# Reading a helix-turn-helix epitope: what an Fv needs to hold it

The chemical problem here is a mixed surface. The target is a bacterial helix-turn-helix domain-containing protein, and the site combines greasy side chains, a positively charged arginine, small polar residues and a turn whose backbone is open to hydrogen bonding. A binder has to satisfy all of these at once, with an antibody Fv supplying the loops.

Both the structures and the binding outcomes below are computed: each call comes from a predicted complex and how good its interface looks, and nothing was measured.

Target: MDVVHLNQKQLAARWCISEATLERWRSAGIGPKFLKLCGRVLYRQADIEAYEESCLATSTKTVAAQTSAG

Starting Fv, the first template: VH: EVQLQQSGPGLVKPSQTLSLTCAISGDSVSSVGIIWNWIRQSPSRGLEWLGRTYFKYGMQNDYAVSVKSRITINPDTSKNQFSLQLNSVTPEDTAVYYCARLNPIDDDDYDITGIDVWGQGTMVTVSS VL: QAVVTQPASVSGSPGQSITISCTGTSSDVGVMKYVSWYQQHPGKAPKLIIYEVTKRPSGISYRFSGSKSGNTASLTISGLQAEDEANYYCSSDGKTISFGGGTKVTVL

In silico complex, binder last:
């Protein structure tokens, strides 16, 4: 039950995206929740997992809606 | 190729509600990492960002402070479109209204950020 | 109280280079981290010509270049041509999009 924080490099590696993408997402106010702590950006494991879960649910619902609209 | 097609009336009476719709082809209104915007342009104020809809732990909306009390943006995933409603309009709301896609993703597979796709524009006149 | 400011107009002769400035009004340099430039001909929607301060989308002429120094972003149009006569807008891109007032470019 340890709280796990990932830094920007670690999250970028997890999602196979650039650190620049994460920086831009934070600037735009999108992407997962993050912490600013002592001048560093950290991501809580729980917020990362919640974001991932929300993307799965949206994909399933979007596919069903598109087929009904056709 | 992503395209945005706008629809809605071009003349609205004062105190009524302005209502516009933006239909999306080649992308999804619920695409993660994409921001769908409404922007207007008038001679007196130039280009003015009004608000956005985007996916972040579900669909979210943000609105410009100047219109926050009167504006609603509604994504519709079943029709793949998003709408603008602006209540209690005055002649100062006369403008060309644009819907627009902003893609803030910059990795090796996606090369463009900024507003890369604009709707054709809808001239809305608020007059008696 | 504009977030960014632009000159109202800039002019040049065919073949010359011109530069349009876009200056943040806040001392917060983060406001100018992501700047875009748009070209707009009369009666048409704006067109993205520069994003992320310096990057050019596919299909945009190499005559357009972007740069930044301190709190000022700049758009340079080299080899000025008649079709470059248009309005040009910069934007500060963040949680909101803040457009400059626009610059009318006149080709003499």

Numbering is sequential along each chain, not an antibody scheme. On the target, I17, S18, A20, T21, R24 and W25 line one side of the site, G29 to K33 form the turn, and D47 to T58 supply the other side.

## 1. VH Y57W, P104A, D106E; VL Y34V

In the template, VH Y57 sits against target P32, K33, A50 and Y51, and its side chain H-bonds to the backbone of K33 and D47. VH P104 touches R24 and I30. VH D106 forms a salt bridge with R24, and its backbone H-bonds to S18 and T21. VL Y34 rests on R24 and S27.

The four swaps vs. the template (predicted binding): large advantage to the template, which stays. The model gives no trustworthy pose, so there are no new contacts to read. One possible factor is Y57W, which gives up a hydroxyl at a residue that H-bonds, but the swaps can't be separated.

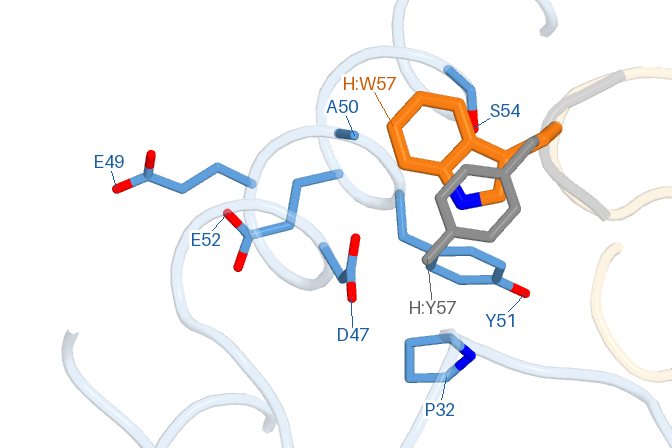
VH Y57W near target P32, K33, D47, A50 and Y51, laid onto the earlier pose (old side chain gray, new one orange, target blue). Throughout, dashed lines are the polar contacts of just the one model drawn; the discussion ignores those that don't recur across predictions.

## 2. VH I35K, P104K; VL E52R, G94D

VH I35 touches target I30, and P104 touches R24 and I30. VL E52 forms a salt bridge with R24, while VL G94 only grazes S27 and A28.

Predicted binding call for the set: much weakened relative to the template, which stays. Again the placement is too uncertain to interpret. A likely contributor is charge: the set adds three positive side chains, two of them at positions that touched the positive R24.

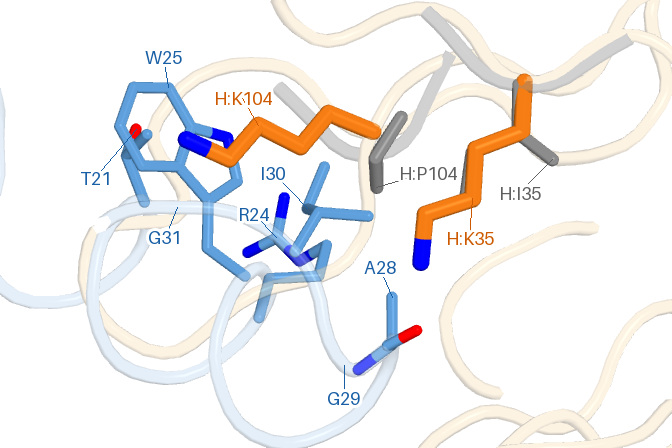
VH I35K and P104K near target R24, W25 and I30, laid onto the earlier pose.

## 3. VH K56R

VH K56 H-bonds through its side chain to the backbone of target G29 and lies against I30.

Versus the template, the K56R variant is probably the stronger binder, by prediction, and it becomes the new template. R56 keeps I30 and G29 and adds H-bonds to the backbone of G31 and P32, while neighboring VH F55 lets go of C55 and T58. Arginine keeps the positive charge but has more H-bonding groups than lysine, which probably suits this exposed turn.

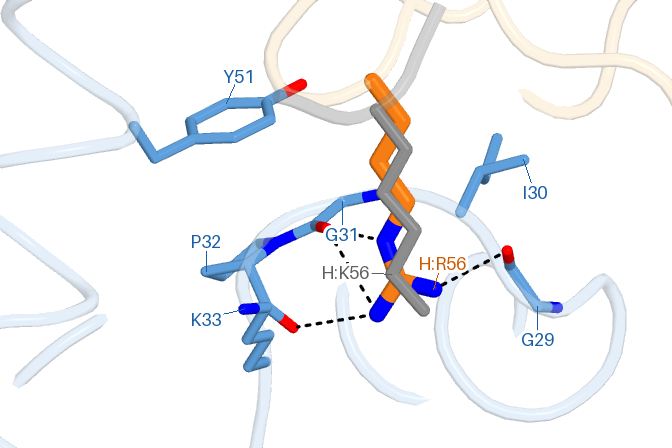
VH K56R at the target turn, with G29, I30, G31, P32 and K33.

## 4. VH G33S, I35L, R52G, Y57I

VH G33 is only marginally near target I30, and I35 touches the same residue. The R52 side chain H-bonds to the backbone of A28. Y57 has the contacts described in the first candidate.

The set vs. the template (predicted binding): large advantage to the template, which is kept. No reliable pose comes out. Isoleucine at 57 has neither an aromatic ring nor a hydroxyl, which may matter, though three other swaps came with it.

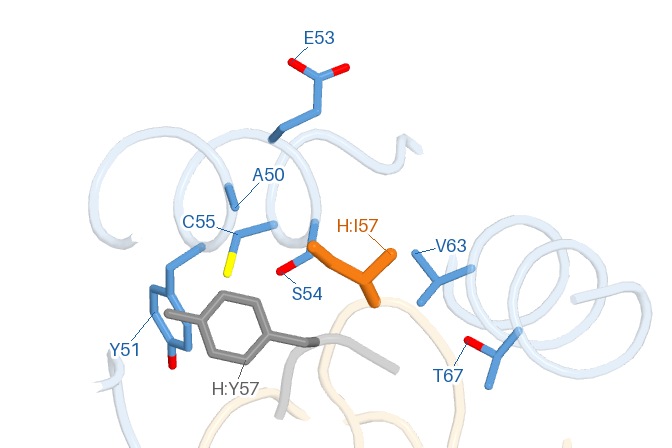
VH Y57I near target A50, Y51, S54 and C55, laid onto the earlier pose.

## 5. VH V32I

VH V32 nestles against target Y51 and C55.

Predicted binding call: unchanged relative to the template, which stays. I32 keeps both contacts. Nearby, VH I105 picks up T21, and D106 gains A20 and a backbone H-bond to S18. Valine and isoleucine are both greasy and close in size, so a tie is unsurprising.

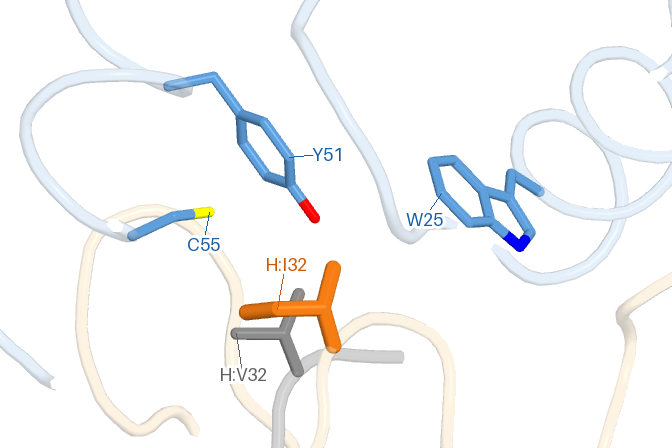
VH V32I with target W25, Y51 and C55.

## 6. VH S30A, I35V, Y54K, Y57G

VH S30 has no steady target contact. I35 and Y54 both touch target I30, and Y57 still spans P32, K33, A50 and Y51 with its two H-bonds.

Versus the template, this variant is probably a much weaker binder, as modelled, and the template holds. The pose can't be trusted. Glycine at 57 removes the whole side chain, a plausible part of the loss, but Y54K also puts a charge beside a greasy isoleucine and nothing here separates the two.

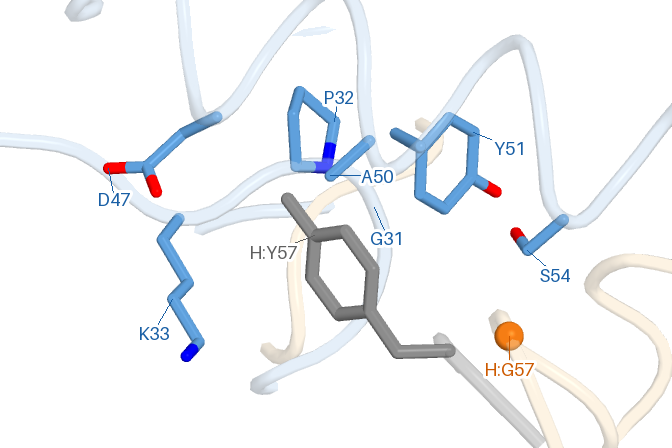
VH Y57G near target P32, K33, D47, A50 and Y51, laid onto the earlier pose.

## 7. VL K95W

VL K95 shares a backbone-to-backbone H-bond with target S27 and touches G29.

K95W vs. the template (predicted binding): advantage to the template, which stays. W95 keeps the H-bond but loses G29. The larger aromatic side chain apparently finds no partner here to repay its bulk.

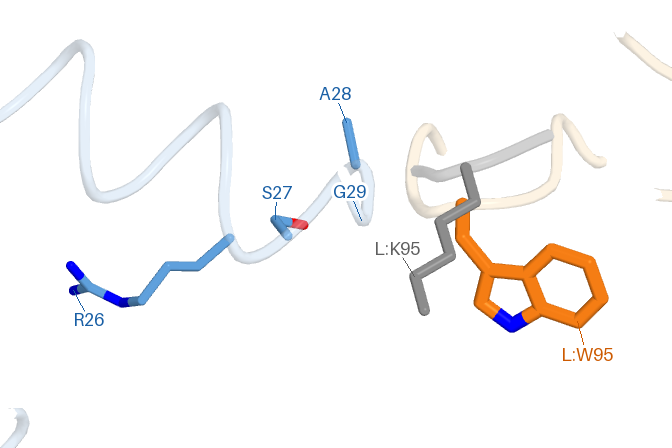
VL K95W with target R26, S27, A28 and G29.

## 8. VH Y54F, I105W, D106S; VL V31L

VH Y54 touches target I30, I105 touches W25, and D106 has its salt bridge with R24. VL V31 has no steady contact.

Predicted binding call: improved relative to the template, so this set is carried forward. The pose shifts. F54 keeps I30, W105 covers T21 as well as W25, and S106 sits on A20 and T21 with a backbone H-bond to T21. VH P104 gains R24 and W25, and D109 gains I17. VL E52 loses its salt bridge with R24. A broad aromatic at 105 facing W25 is an attractive explanation, but the four swaps share the credit.

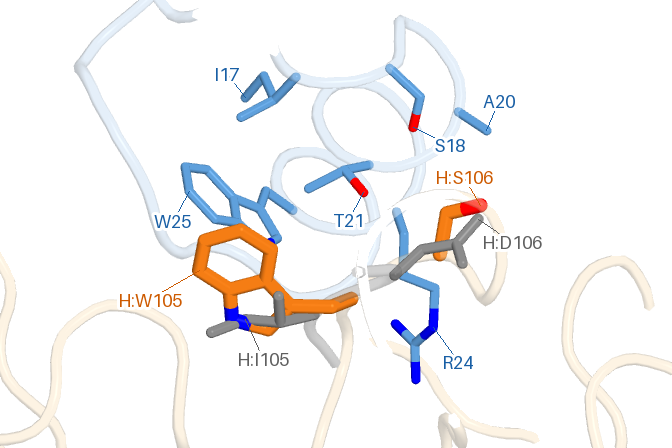
VH I105W and D106S with target A20, T21, R24 and W25.

## 9. VH D109E

In the new template, VH D109 touches target I17 and S18, and its side chain H-bonds to the backbone of S18 and to the side chains of S18 and T21.

Versus the template, the D109E variant is probably an equally good binder, by prediction, so the template stays. E109 has no steady contact, but neighboring VH D107 moves in on I17 and H-bonds to the backbone of S18. That replacement acid may explain the tie.

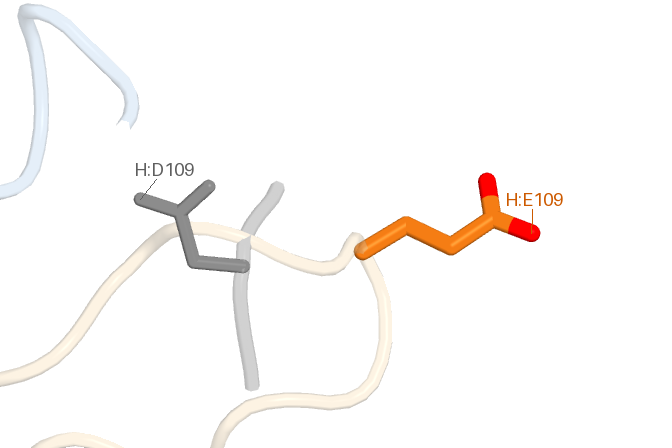
VH D109E, with the old binder laid onto the new pose and no target residue close enough to be drawn.

## 10. VH Y57F

VH Y57 still touches target P32, K33, A50 and Y51 and H-bonds to the backbone of K33 and D47. This swap tests the hydroxyl by itself.

Y57F vs. the template (predicted binding): advantage to the template, which remains. F57 keeps A50 and Y51 and adds S54, but loses P32, K33 and both H-bonds. Phenylalanine has the ring without the hydroxyl, so the missing polar group is the likely reason.

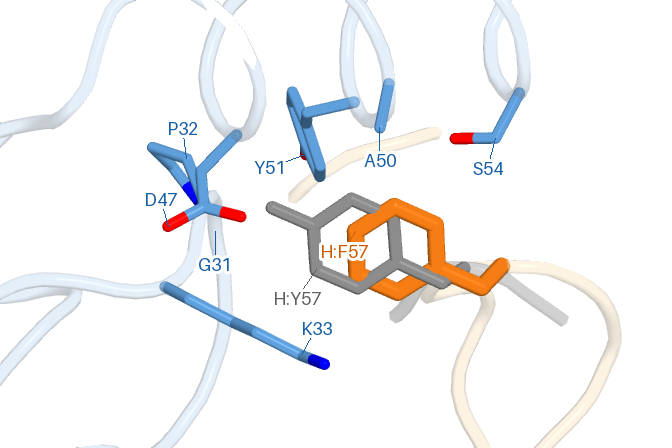
VH Y57F with target P32, K33, D47, A50, Y51 and S54.

## 11. VH G33R, F54N, L102V, W105F

VH G33 and L102 have only marginal contact, near target W25 and I30 and near R24 respectively. F54 touches I30, and W105 touches T21 and W25.

Predicted binding call: much weakened relative to the template, which is unchanged. No dependable pose emerges. F54N places a polar side chain beside greasy I30, one possible cause among four.

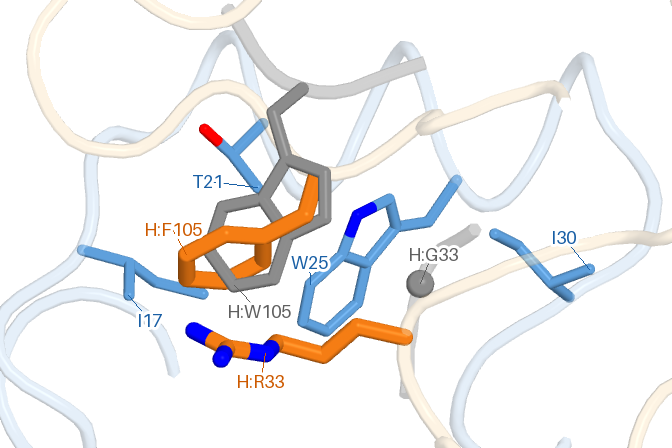
VH G33R and W105F near target I17, T21, W25 and I30.

## 12. VH P104L

VH P104 touches target R24, W25 and I30.

Versus the template, the P104L variant is probably the stronger binder, as computed, and it becomes the template. L104 keeps R24 and I30 and gains a backbone H-bond to W25. VH V32 trades C55 for W25, and D107 takes over I17 from D109. Leucine stays greasy while lacking proline's ring, which restricts backbone H-bonding; that likely helps.

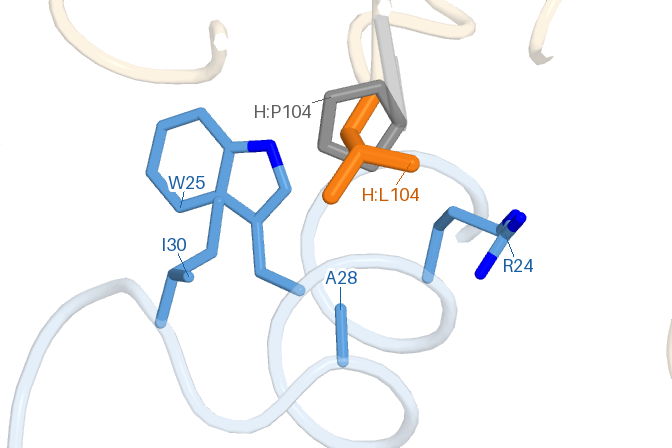
VH P104L with target R24, W25, A28 and I30.

## 13. VH R56H, L104Q, D107L; VL D93E

VH R56 H-bonds to the backbone of target G29 and G31 and touches I30. L104 has the contacts just described. D107 touches I17 and H-bonds to S18 and T21. VL D93 only skims R24 and S27.

The set vs. the template (predicted binding): advantage to the template, which stays. H56 loses the G29 H-bond, Q104 gains one to R24, L107 keeps only I17, and VL E93 forms a salt bridge with R24. Greasy L107 can't replace the acid's H-bonds, which may outweigh the new links to R24, though the swaps are entangled.

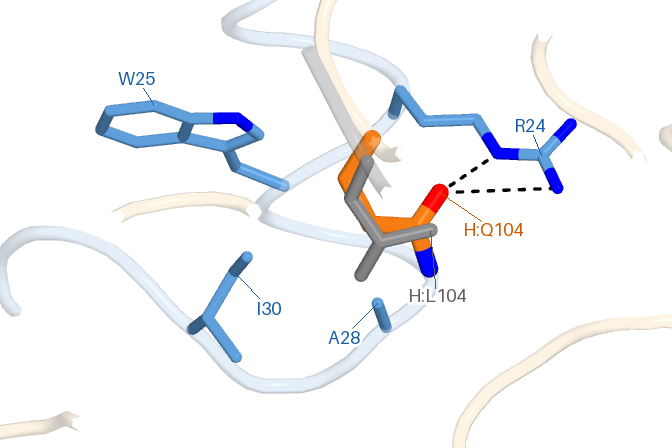
VH L104Q with target R24, W25, A28 and I30.

## 14. VH R56Y

VH R56 holds the backbone of target G29 and G31 and touches I30.

Predicted binding call: weakened relative to the template, which stays. Y56 touches I30, G31 and Y51 but H-bonds only to G31. Nearby, Y57 loses P32 and its H-bond to K33, and I35 loses I30. Tyrosine lacks arginine's charge and has fewer H-bonding groups, a likely handicap at this turn.

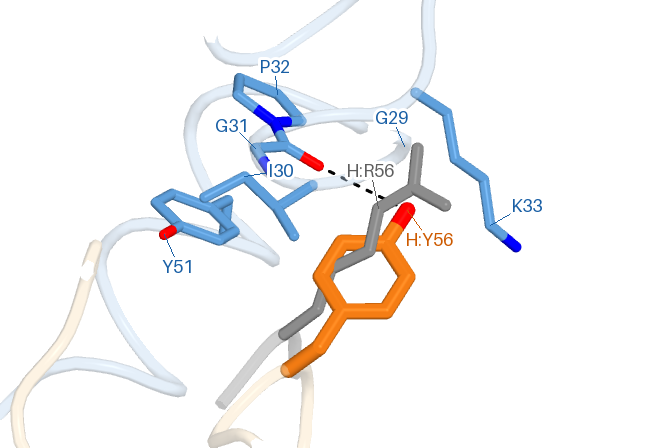
VH R56Y with target G29, I30, G31, P32 and Y51.

## 15. VH R52H

The VH R52 side chain H-bonds to the backbone of target A28.

Versus the template, the R52H variant is probably an equally good binder, by prediction, and the template stays. H52 has no steady contact, and VL K95 loses G29 as well. The A28 H-bond therefore seems to contribute little to the prediction.

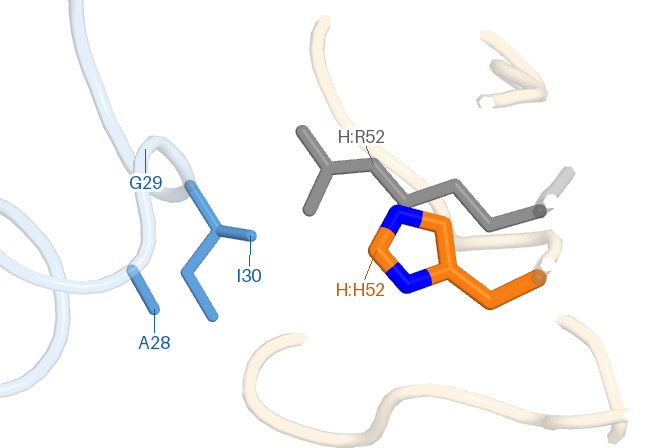
VH R52H with target A28, G29 and I30.

## 16. VH I35H, L104M, S106R; VL Y34L

VH I35 touches target I30, and L104 touches R24 and I30. S106 sits on A20, with backbone H-bonds to S18 and T21. VL Y34 rests on R24 and S27.

The set vs. the template (predicted binding): large advantage to the template, which stays. The pose is unreliable. S106R puts a large, charged side chain where a small one fits, a plausible problem that can't be isolated here.

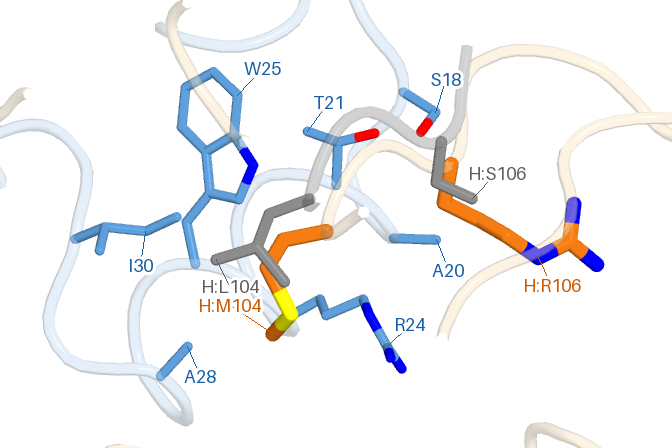
VH L104M and S106R near target A20, T21, R24, W25 and I30.

## 17. VH S31K

VH S31 has no steady target contact.

Predicted binding call: unchanged relative to the template, which stays. K31 finds no steady contact either, consistent with a position at the margin of the interface.

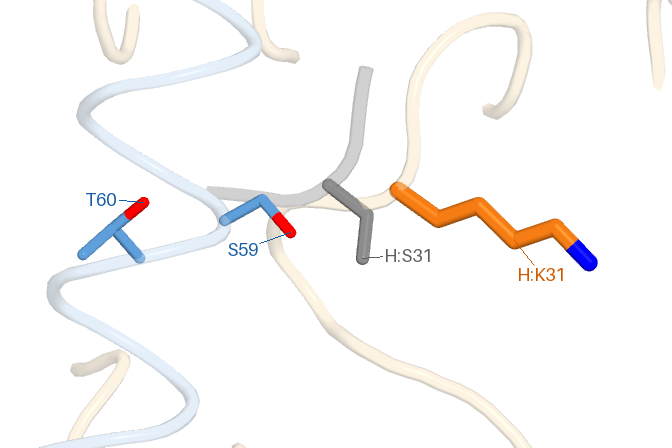
VH S31K with target S59 and T60.

## The final design

The best design is the template set by P104L. It carries VH Y54F, K56R, P104L, I105W and D106S plus VL V31L, and is predicted to bind far better than the start.

Final Fv: VH: EVQLQQSGPGLVKPSQTLSLTCAISGDSVSSVGIIWNWIRQSPSRGLEWLGRTFFRYGMQNDYAVSVKSRITINPDTSKNQFSLQLNSVTPEDTAVYYCARLNLWSDDDYDITGIDVWGQGTMVTVSS VL: QAVVTQPASVSGSPGQSITISCTGTSSDVGLMKYVSWYQQHPGKAPKLIIYEVTKRPSGISYRFSGSKSGNTASLTISGLQAEDEANYYCSSDGKTISFGGGTKVTVL

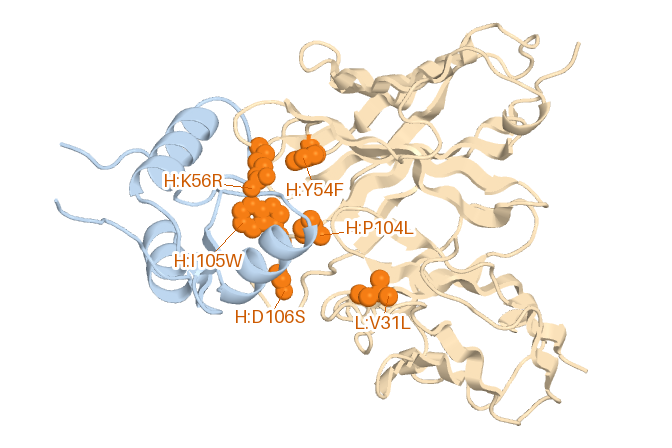
The whole final complex, target pale blue and binder pale orange, with the side chains that differ from the start as orange spheres.

## What this target wants from a binder

The predictions favor a VH-led interface. Position 57 wants tyrosine: losing only the hydroxyl weakens the computed binding, and every set that replaces Y57 fares far worse. Position 56 wants arginine for the turn's backbone; lysine and tyrosine each rank lower in single swaps, and histidine appears only in a losing set.

Greasy contact with I30 and W25 is the other theme. Leucine beats proline at 104, while phenylalanine at 54 and tryptophan at 105 arrive in a winning group, so their separate shares are unknown. Position 32 accepts valine or isoleucine. Near S18 and T21, an acid at 107 looks useful, and serine at 106 sits in the best design, though neither is isolated.

Avoid adding positive charge near R24, and polar or charged side chains against I30, with the caution that those warnings come from grouped swaps. Don't count on a salt bridge to R24 either: the design improves after losing its own. On VL, keep K95 rather than tryptophan. VH 31, 52 and 109 tolerate the single swaps tried, so they look like the freer places to vary.